# A helical minibinder against an archaeal PIN domain ribonuclease

The binder covers a largely helical surface of an archaeal ribonuclease PIN domain-containing protein, where an exposed phenylalanine and nearby leucines lie among charged side chains.

Target sequence: MPVLDTAALLHWPAERLKGCSVVTSQQDELRRLDESKWLFIESLDLNWRQVNPSQAIEAATKTGDISGLSQVDLEVLALAIEMKELLYTDDYRMQNVCRFLGLPFSGIVNKESASYWQWVLVCTGCRKTTEVEHQKNPDCDVCGSPTKVKKKRVSKS

Starting binder: SEELLYEMLDRAGGDPDKLEIVALMWYLDQGMPPPDNPEYTVAQMRRRAAELLARYQAKRRAQQ

Predicted structure:
């Protein structure tokens, strides 16, 4: 059961995600990034784990990557260490720690698929973007102009 | 697959708002609407999700 970083949870189709291993601290991170995606992911059958980040902290300190990794990243790494499973991540720092430890890893998105599409509402007057509503296109809460649904490419930098 | 979707809807429980969100996100997950249709409306998305939920609910009633 491969271990997934948060980018995989955001980019992969549900069929690819089912049964994979993830850390419980990713729930709050997902919720903050995209609540609708979180509710979708919450409905998948994933192997949610709690994990002590100590081994990941130790390894990342030795590689010099510790300052560039979030607490959630360290927990994801620690889960991969504990399970001795393939880690999916595009973060070069996480990959570097995996190389140091001899753990297998793979990328999530290639350059041509480094982005994904999500639907947003765009105000026709002021161009403000908001989350897609579930009933109808509301008028903009800033200027009152109509909104319309647009496809937004979400890319990693 | 439709089988995975129904498992997800089962796990979502009886909350109508959560069921709608799961159905809407399913269409995005499956690449719908097509990438070259940027003006797809919320109403169209909701209509597709409602059709999907109706099929799911009919299927589950037939199994009870």
């Amino acid at each position: 059961m491969p271990v997934l970083d948060t980018a995989a949870l955001l980019h992969w189709p549900a069929e690819r995600l089912k049964g994979c291993s993830v850390v419980t601290s990713q729930q709050d991170e997902l919720r903050r990034l995209d609540e609708s995606k979180w509710l979708f992911i919450e409905s998948l059958d994933l192997n949610w784990r709690q994990v002590n980040p100590s081994q990941a902290i130790e390894a990342a300190t030795k590689t010099g990557d510790i300052s560039g990794l979030s607490q959630v990243d360290l927990e994801v790494l620690a889960l991969a260490i504990e399970m001795k499973e393939l880690l999916y991540t595009d973060d070069y720092r996480m990959q570097n720690v995996c190389r140091f430890l001899g753990l297998p890893f793979s990328g999530i998105v290639n350059k041509e698929s480094a982005s994904y599409w999500q639907w947003v509402l765009v105000c026709t007057g002021c161009r403000k973007t908001t989350e897609v509503e579930h009933q109808k296109n509301p008028d903009c809460d800033v200027c009152g102009s109509p909104t319309k649904v647009k496809k937004k490419r979400v890319s990693k930098s | 697959s439709e089988e995975l979707l129904y498992e997800m809807l089962d796990r979502a429980g009886g909350d109508p708002d959560k069921l709608e969100i799961v159905a809407l996100m399913w269409y995005l997950d499956q690449g719908m609407p097509p990438p070259d249709n940027p003006e797809y409306t919320v109403a169209q998305m909701r209509r597709r999700a409602a059709e999907l939920l109706a099929r799911y609910q009919a299927k589950r009633r037939a199994q009870q």

Binder helices 1 and 2 meet over target Phe40, covering Pro13 to Lys18 on one side and Ser36 to Asp45 on the other. Further along, the binder reaches target Trp119 and the stretch from Val132 to Asn137.

All structures and binding outcomes here are computed predictions, not measurements. Each mutant is compared with the baseline, the best design so far.

## Helix 3 and the loop before it

We begin with A49V/Q57R, at two helix 3 positions that have no lasting contact with the target. Predicted binding is essentially unchanged, and the starting design remains the baseline. Neither new side chain engages the target, though contacts rearrange around its His134 to Lys136.

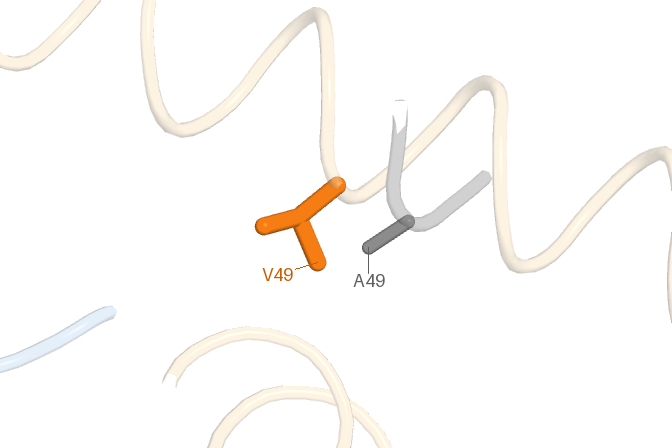
A49V, with no target residue near enough to draw; close-ups show old side chains in gray, new ones in orange and target residues in blue. These views use one predicted model apiece and draw its polar contacts as dashes; the text follows the consensus of the predictions, so the two can differ.

P33L/V42P replaces the loop proline resting on target Trp119 and the valine against target Val132 and Gln135 to Asn137. The mutant scores far below the baseline and cannot be placed reliably on the target. Proline may distort the start of helix 3, or leucine may loosen the loop.

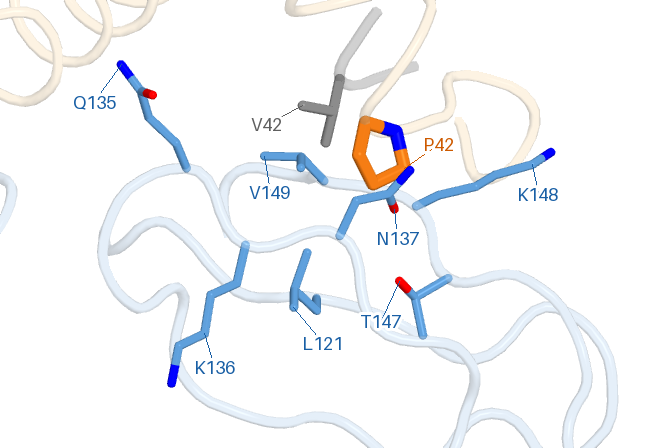
V42P, with target residues including Gln135, Lys136 and Asn137.

P33A/T41I changes the same proline along with binder Thr41, which grazes target Val149. Predicted binding is greatly reduced, with no dependable docking geometry. Lost loop rigidity is again plausible, but the isoleucine could also be responsible.

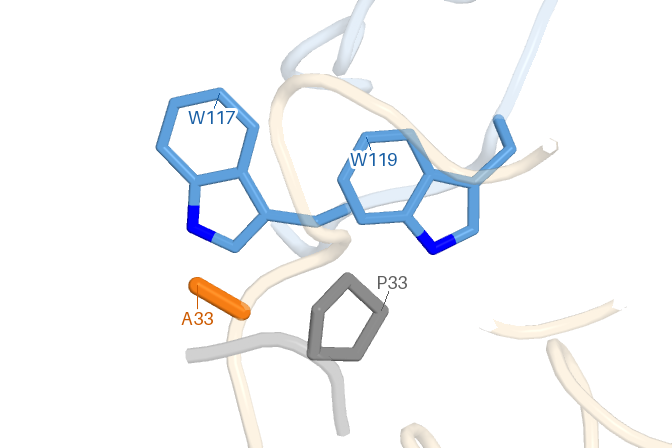
P33A beside target Trp117 and Trp119.

## Helix 1 and the charged rim

In R11Y/V42W, the valine against target Val132 changes together with binder Arg11, which hydrogen-bonds to the backbone of target Ser43 and Leu44 and forms a salt bridge with Asp45. This pair is predicted to bind far worse, and its placement is uncertain. Tyrosine cannot supply the salt bridge, and tryptophan may be too bulky for the valine's site.

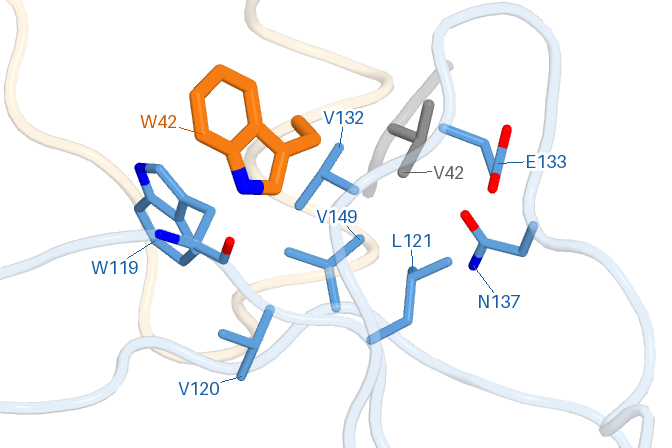
V42W among target residues including Trp119, Val132 and Asn137.

L4F/R11A alters that arginine and binder Leu4, which lies against target Ala14, Glu15 and Lys18. The changes are predicted to weaken binding. The new phenylalanine keeps the leucine's partners and adds target Leu44, while the alanine touches only Ser43. The binder shifts, bringing helix 3 onto target Glu35 and Leu39, but these gains probably do not repay the arginine's lost polar bonds.

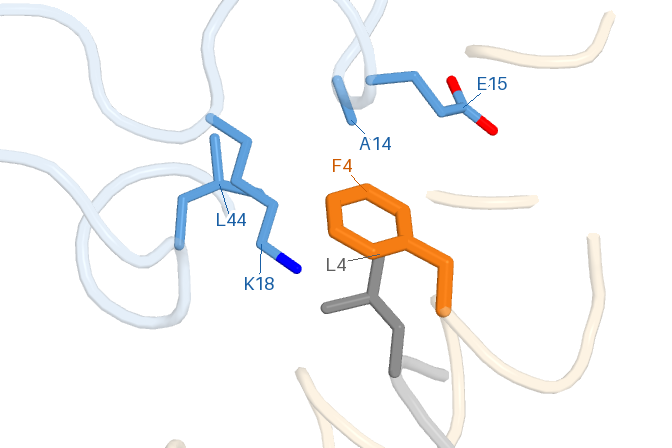
L4F with target Ala14, Glu15, Lys18 and Leu44.

## Helix 2 and the adjoining loop

M25A/P38E changes a methionine lying across target Ser36, Lys37 and Phe40, plus a loop proline with no regular partner. Predicted binding falls sharply, and no convincing complex emerges. Alanine likely leaves a gap beside Phe40, although the loop change may contribute.

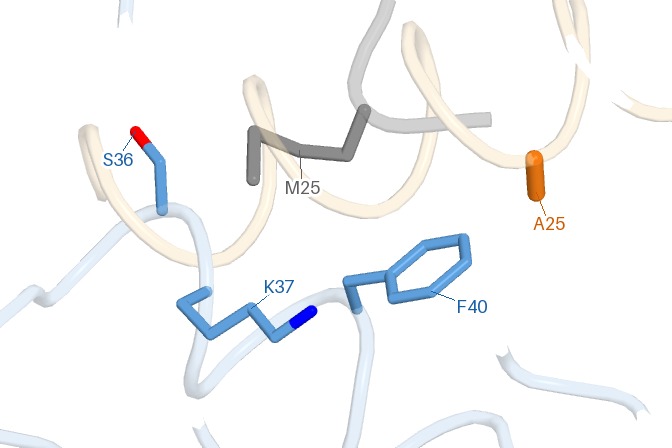
M25A facing target Ser36, Lys37 and Phe40.

E20V/D29N removes two binder acids. Glu20 makes no sustained contact, whereas Asp29 touches target Pro13, Ala14 and Phe40 and hydrogen-bonds to the Ala14 backbone. The mutant scores far below the baseline, with its position unresolved. A carboxylate suits an exposed backbone amide at the start of a helix, so neutral asparagine may be a poorer partner, though its effect is not isolated.

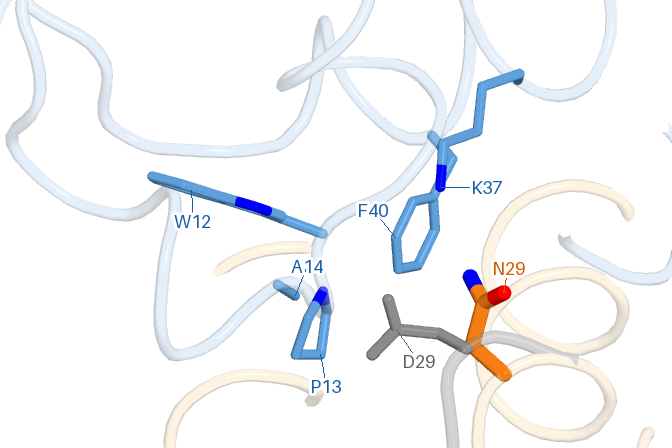
D29N near target Pro13, Ala14 and Phe40.

P33F/Y40I replaces the proline on target Trp119 and a tyrosine that brushes target Val149. It is predicted to bind much worse. There is no trustworthy complex in which to look for aromatic stacking; as with leucine and alanine at position 33, the loop may have lost its shape.

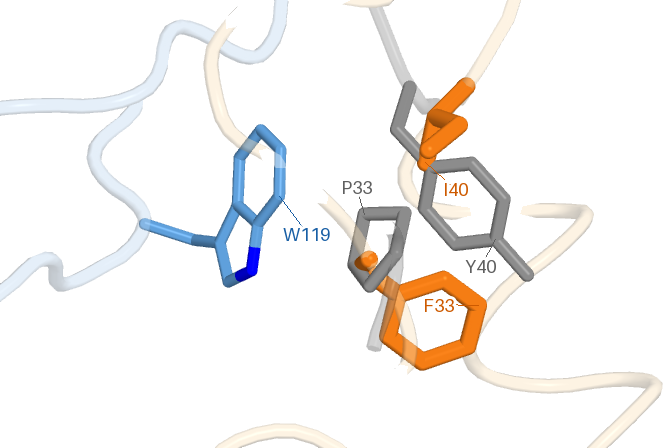
P33F/Y40I with target Trp119.

Y27F/Q57R involves binder residues in helices 2 and 3, neither in steady contact with the target. Predicted binding is improved, and this mutant becomes the baseline. The new side chains also stay off the target, and binder Arg46 loses its contact with target Gln135, so the contacts do not explain the gain. Q57R made no apparent difference alongside A49V, which hints at Y27F without establishing it.

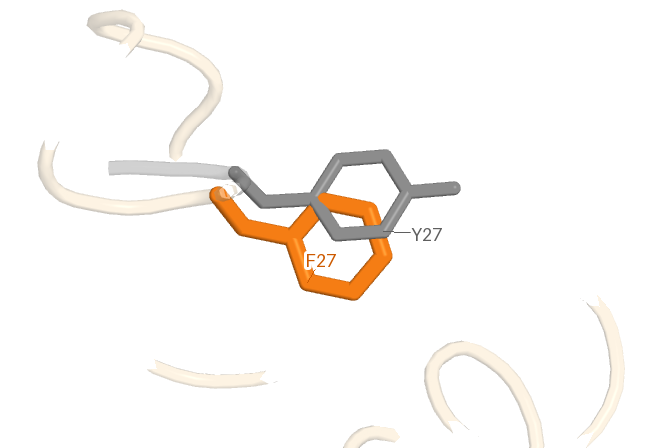
Y27F, with no target residue within drawing range.

## Helices 1 and 2 and their surroundings

On this new baseline, S1V/L4V changes the binder's first residue, whose backbone hydrogen-bonds to target Glu15, and the leucine against target Ala14 and Glu15. The pair is predicted to weaken binding greatly. Both valines only skim the target, and the binder shifts, losing the contact between its Leu28 and target Trp119 as helix 3 meets Glu35 and Leu39. Valine may be too short at position 4 to anchor this end.

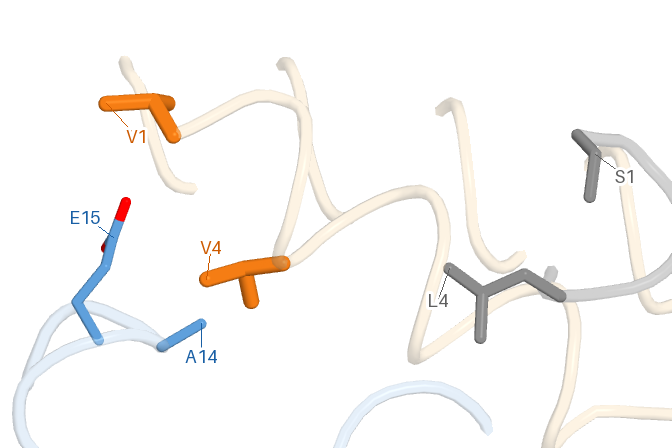
S1V/L4V beside target Ala14 and Glu15.

D10S/D36E substitutes two binder aspartates, in helix 1 and the loop, that have no persistent target partners. It scores far below the baseline. Neither replacement gains a contact, and the interface offers no explanation for the drop.

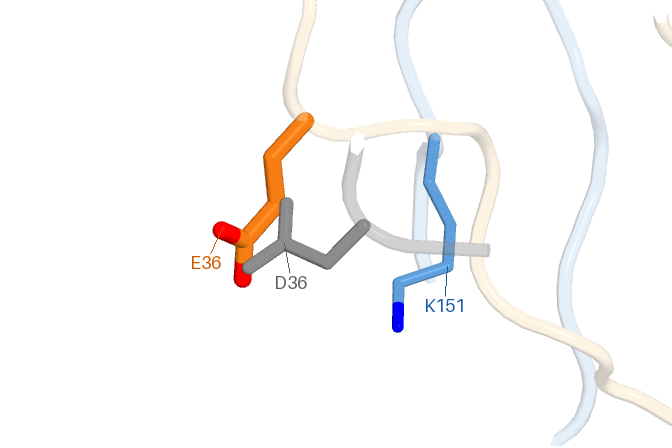
D36E near target Lys151.

R11S/M25Q changes the arginine lying along target Ser43 to Asp45 and the methionine over Ser36, Lys37 and Phe40. Predicted binding is much reduced, leaving no well-defined complex. Serine lacks the arginine's reach and charge, while glutamine brings a polar amide to a largely nonpolar contact; either could account for the loss.

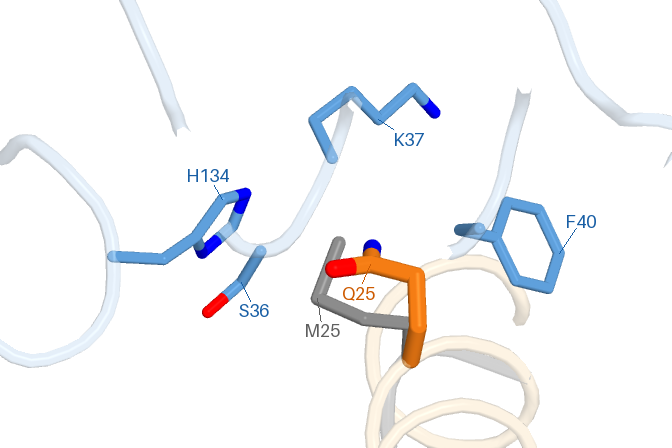
M25Q with target Ser36, Lys37, Phe40 and His134.

In E7V/M8A, the original glutamate forms a salt bridge with target Lys18, and the methionine nestles against target Phe40, Ser43 and Leu44. The mutant is predicted to bind far worse. The valine just grazes Ser43, which is also the alanine's only partner. The binder moves, and its Arg57 pairs with target Glu35, apparently too little to offset the lost packing and original salt bridge.

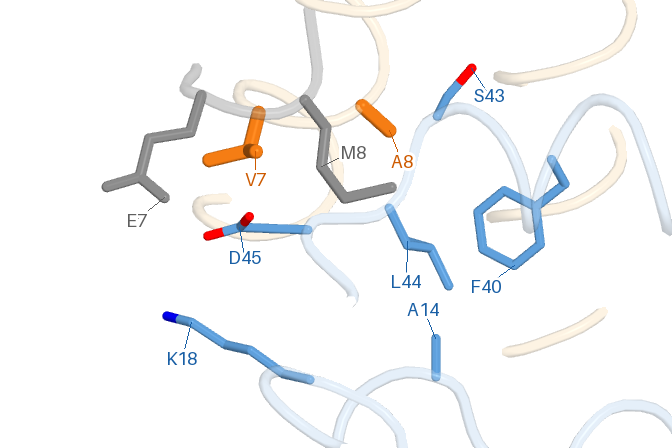
E7V/M8A with target residues including Lys18, Phe40, Ser43 and Leu44.

L4A/R11Y returns to the leucine on target Ala14 and Glu15 and the arginine bonded to the target's Ser43 backbone. Predicted binding drops steeply, and the binder's location is unclear. Helix 1 probably loses support at both ends.

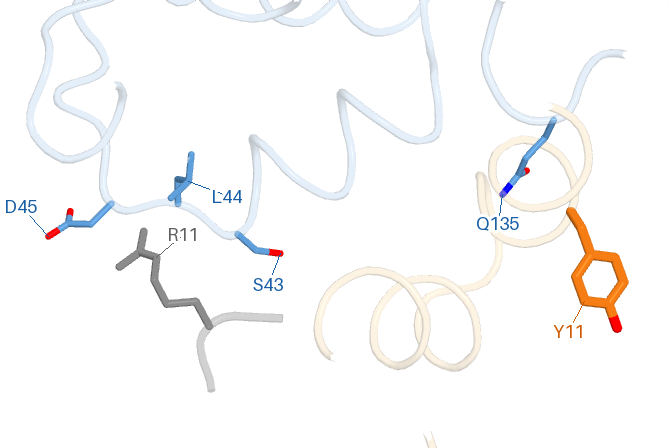
R11Y near target Ser43, Leu44, Asp45 and Gln135.

V22M/M25L changes two helix 2 residues that both touch target Phe40, keeping them hydrophobic. This mutant scores far below the baseline and has no reliable placement. Shape may matter here as well as hydrophobicity: methionine could crowd position 22, or branched leucine could fit poorly at 25.

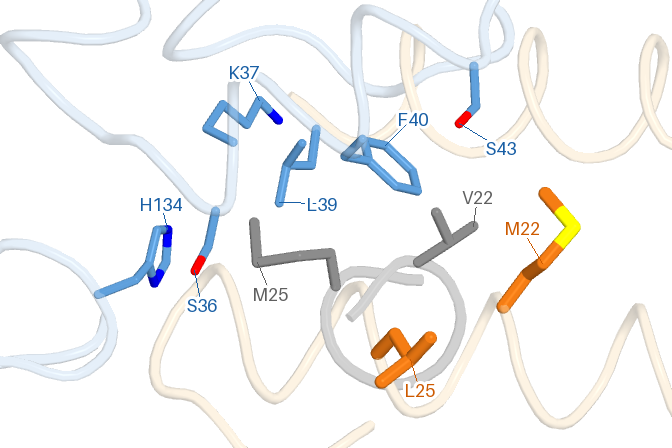
V22M/M25L with target residues including Ser36, Lys37 and Phe40.

## The loop between helices 2 and 3

N37K/E39D alters two binder loop residues that lack stable target contacts. It is predicted to strengthen binding, and both changes are kept. Neither new residue engages the target, but the binder shifts, setting its Val22 against target Ser43, Leu53 against Glu35 and Tyr56 against Leu39. The loop may favor this arrangement indirectly. The same contacts appear in S1V/L4V, however, so they do not guarantee a gain.

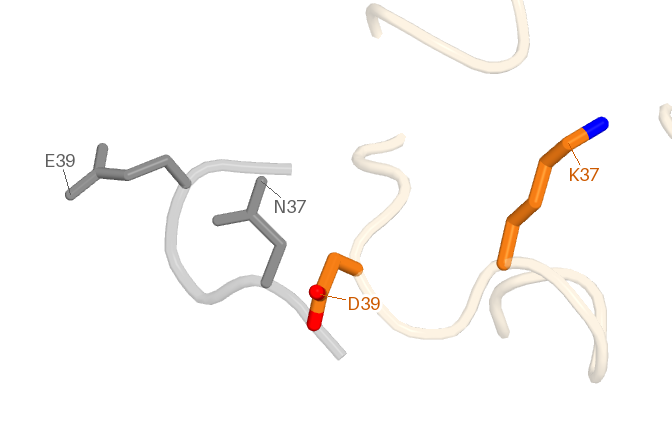
N37K/E39D, with no target residue close enough to show.

## The assembled interface

The best design carries Y27F/N37K/E39D/Q57R and is predicted to bind far better than the start, with a confidently modelled interface.

Final binder: SEELLYEMLDRAGGDPDKLEIVALMWFLDQGMPPPDKPDYTVAQMRRRAAELLARYRAKRRAQQ

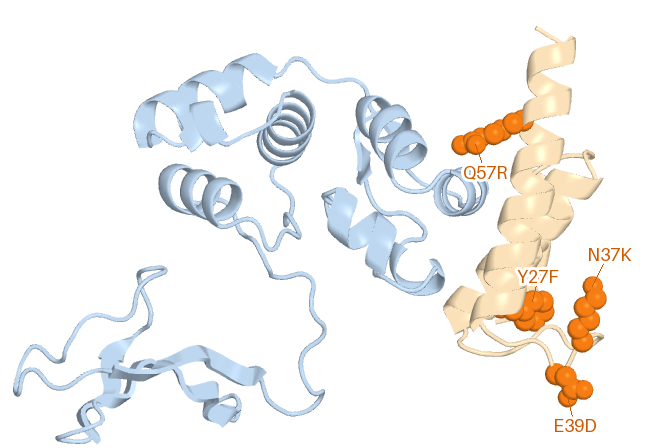
The final complex, with the target in pale blue, the binder in pale orange and side chains that differ from the start as orange spheres.

## What this target wants

The predictions favor a closely fitted hydrophobic cover for target Phe40, made by binder Met8, Val22, Met25 and Trp26, with Ile21 on neighboring Leu39 and Leu4 on Ala14. Around it they favor complementary charges: binder Glu7 for target Lys18, binder Arg11 for Asp45, and binder Lys18 for Glu42. Binder Arg11 and Asp29 also hydrogen-bond to the target backbone.

In the final model, binder Leu53, Tyr56 and Arg57 extend the interface to target Glu35 and Leu39, with the arginine forming a salt bridge. The early contacts with target Trp119 and Val132 to Asn137 are absent.

Since every mutant pairs two changes, lessons about single positions remain inferences. Still, the predictions argue against shrinking binder Leu4 or Met8, reshaping the Val22 and Met25 pair, or replacing Arg11, Asp29 or Pro33. They favor preserving the contacting side chains and varying positions outside the interface, with care, because changes there can also sharply reduce predicted binding.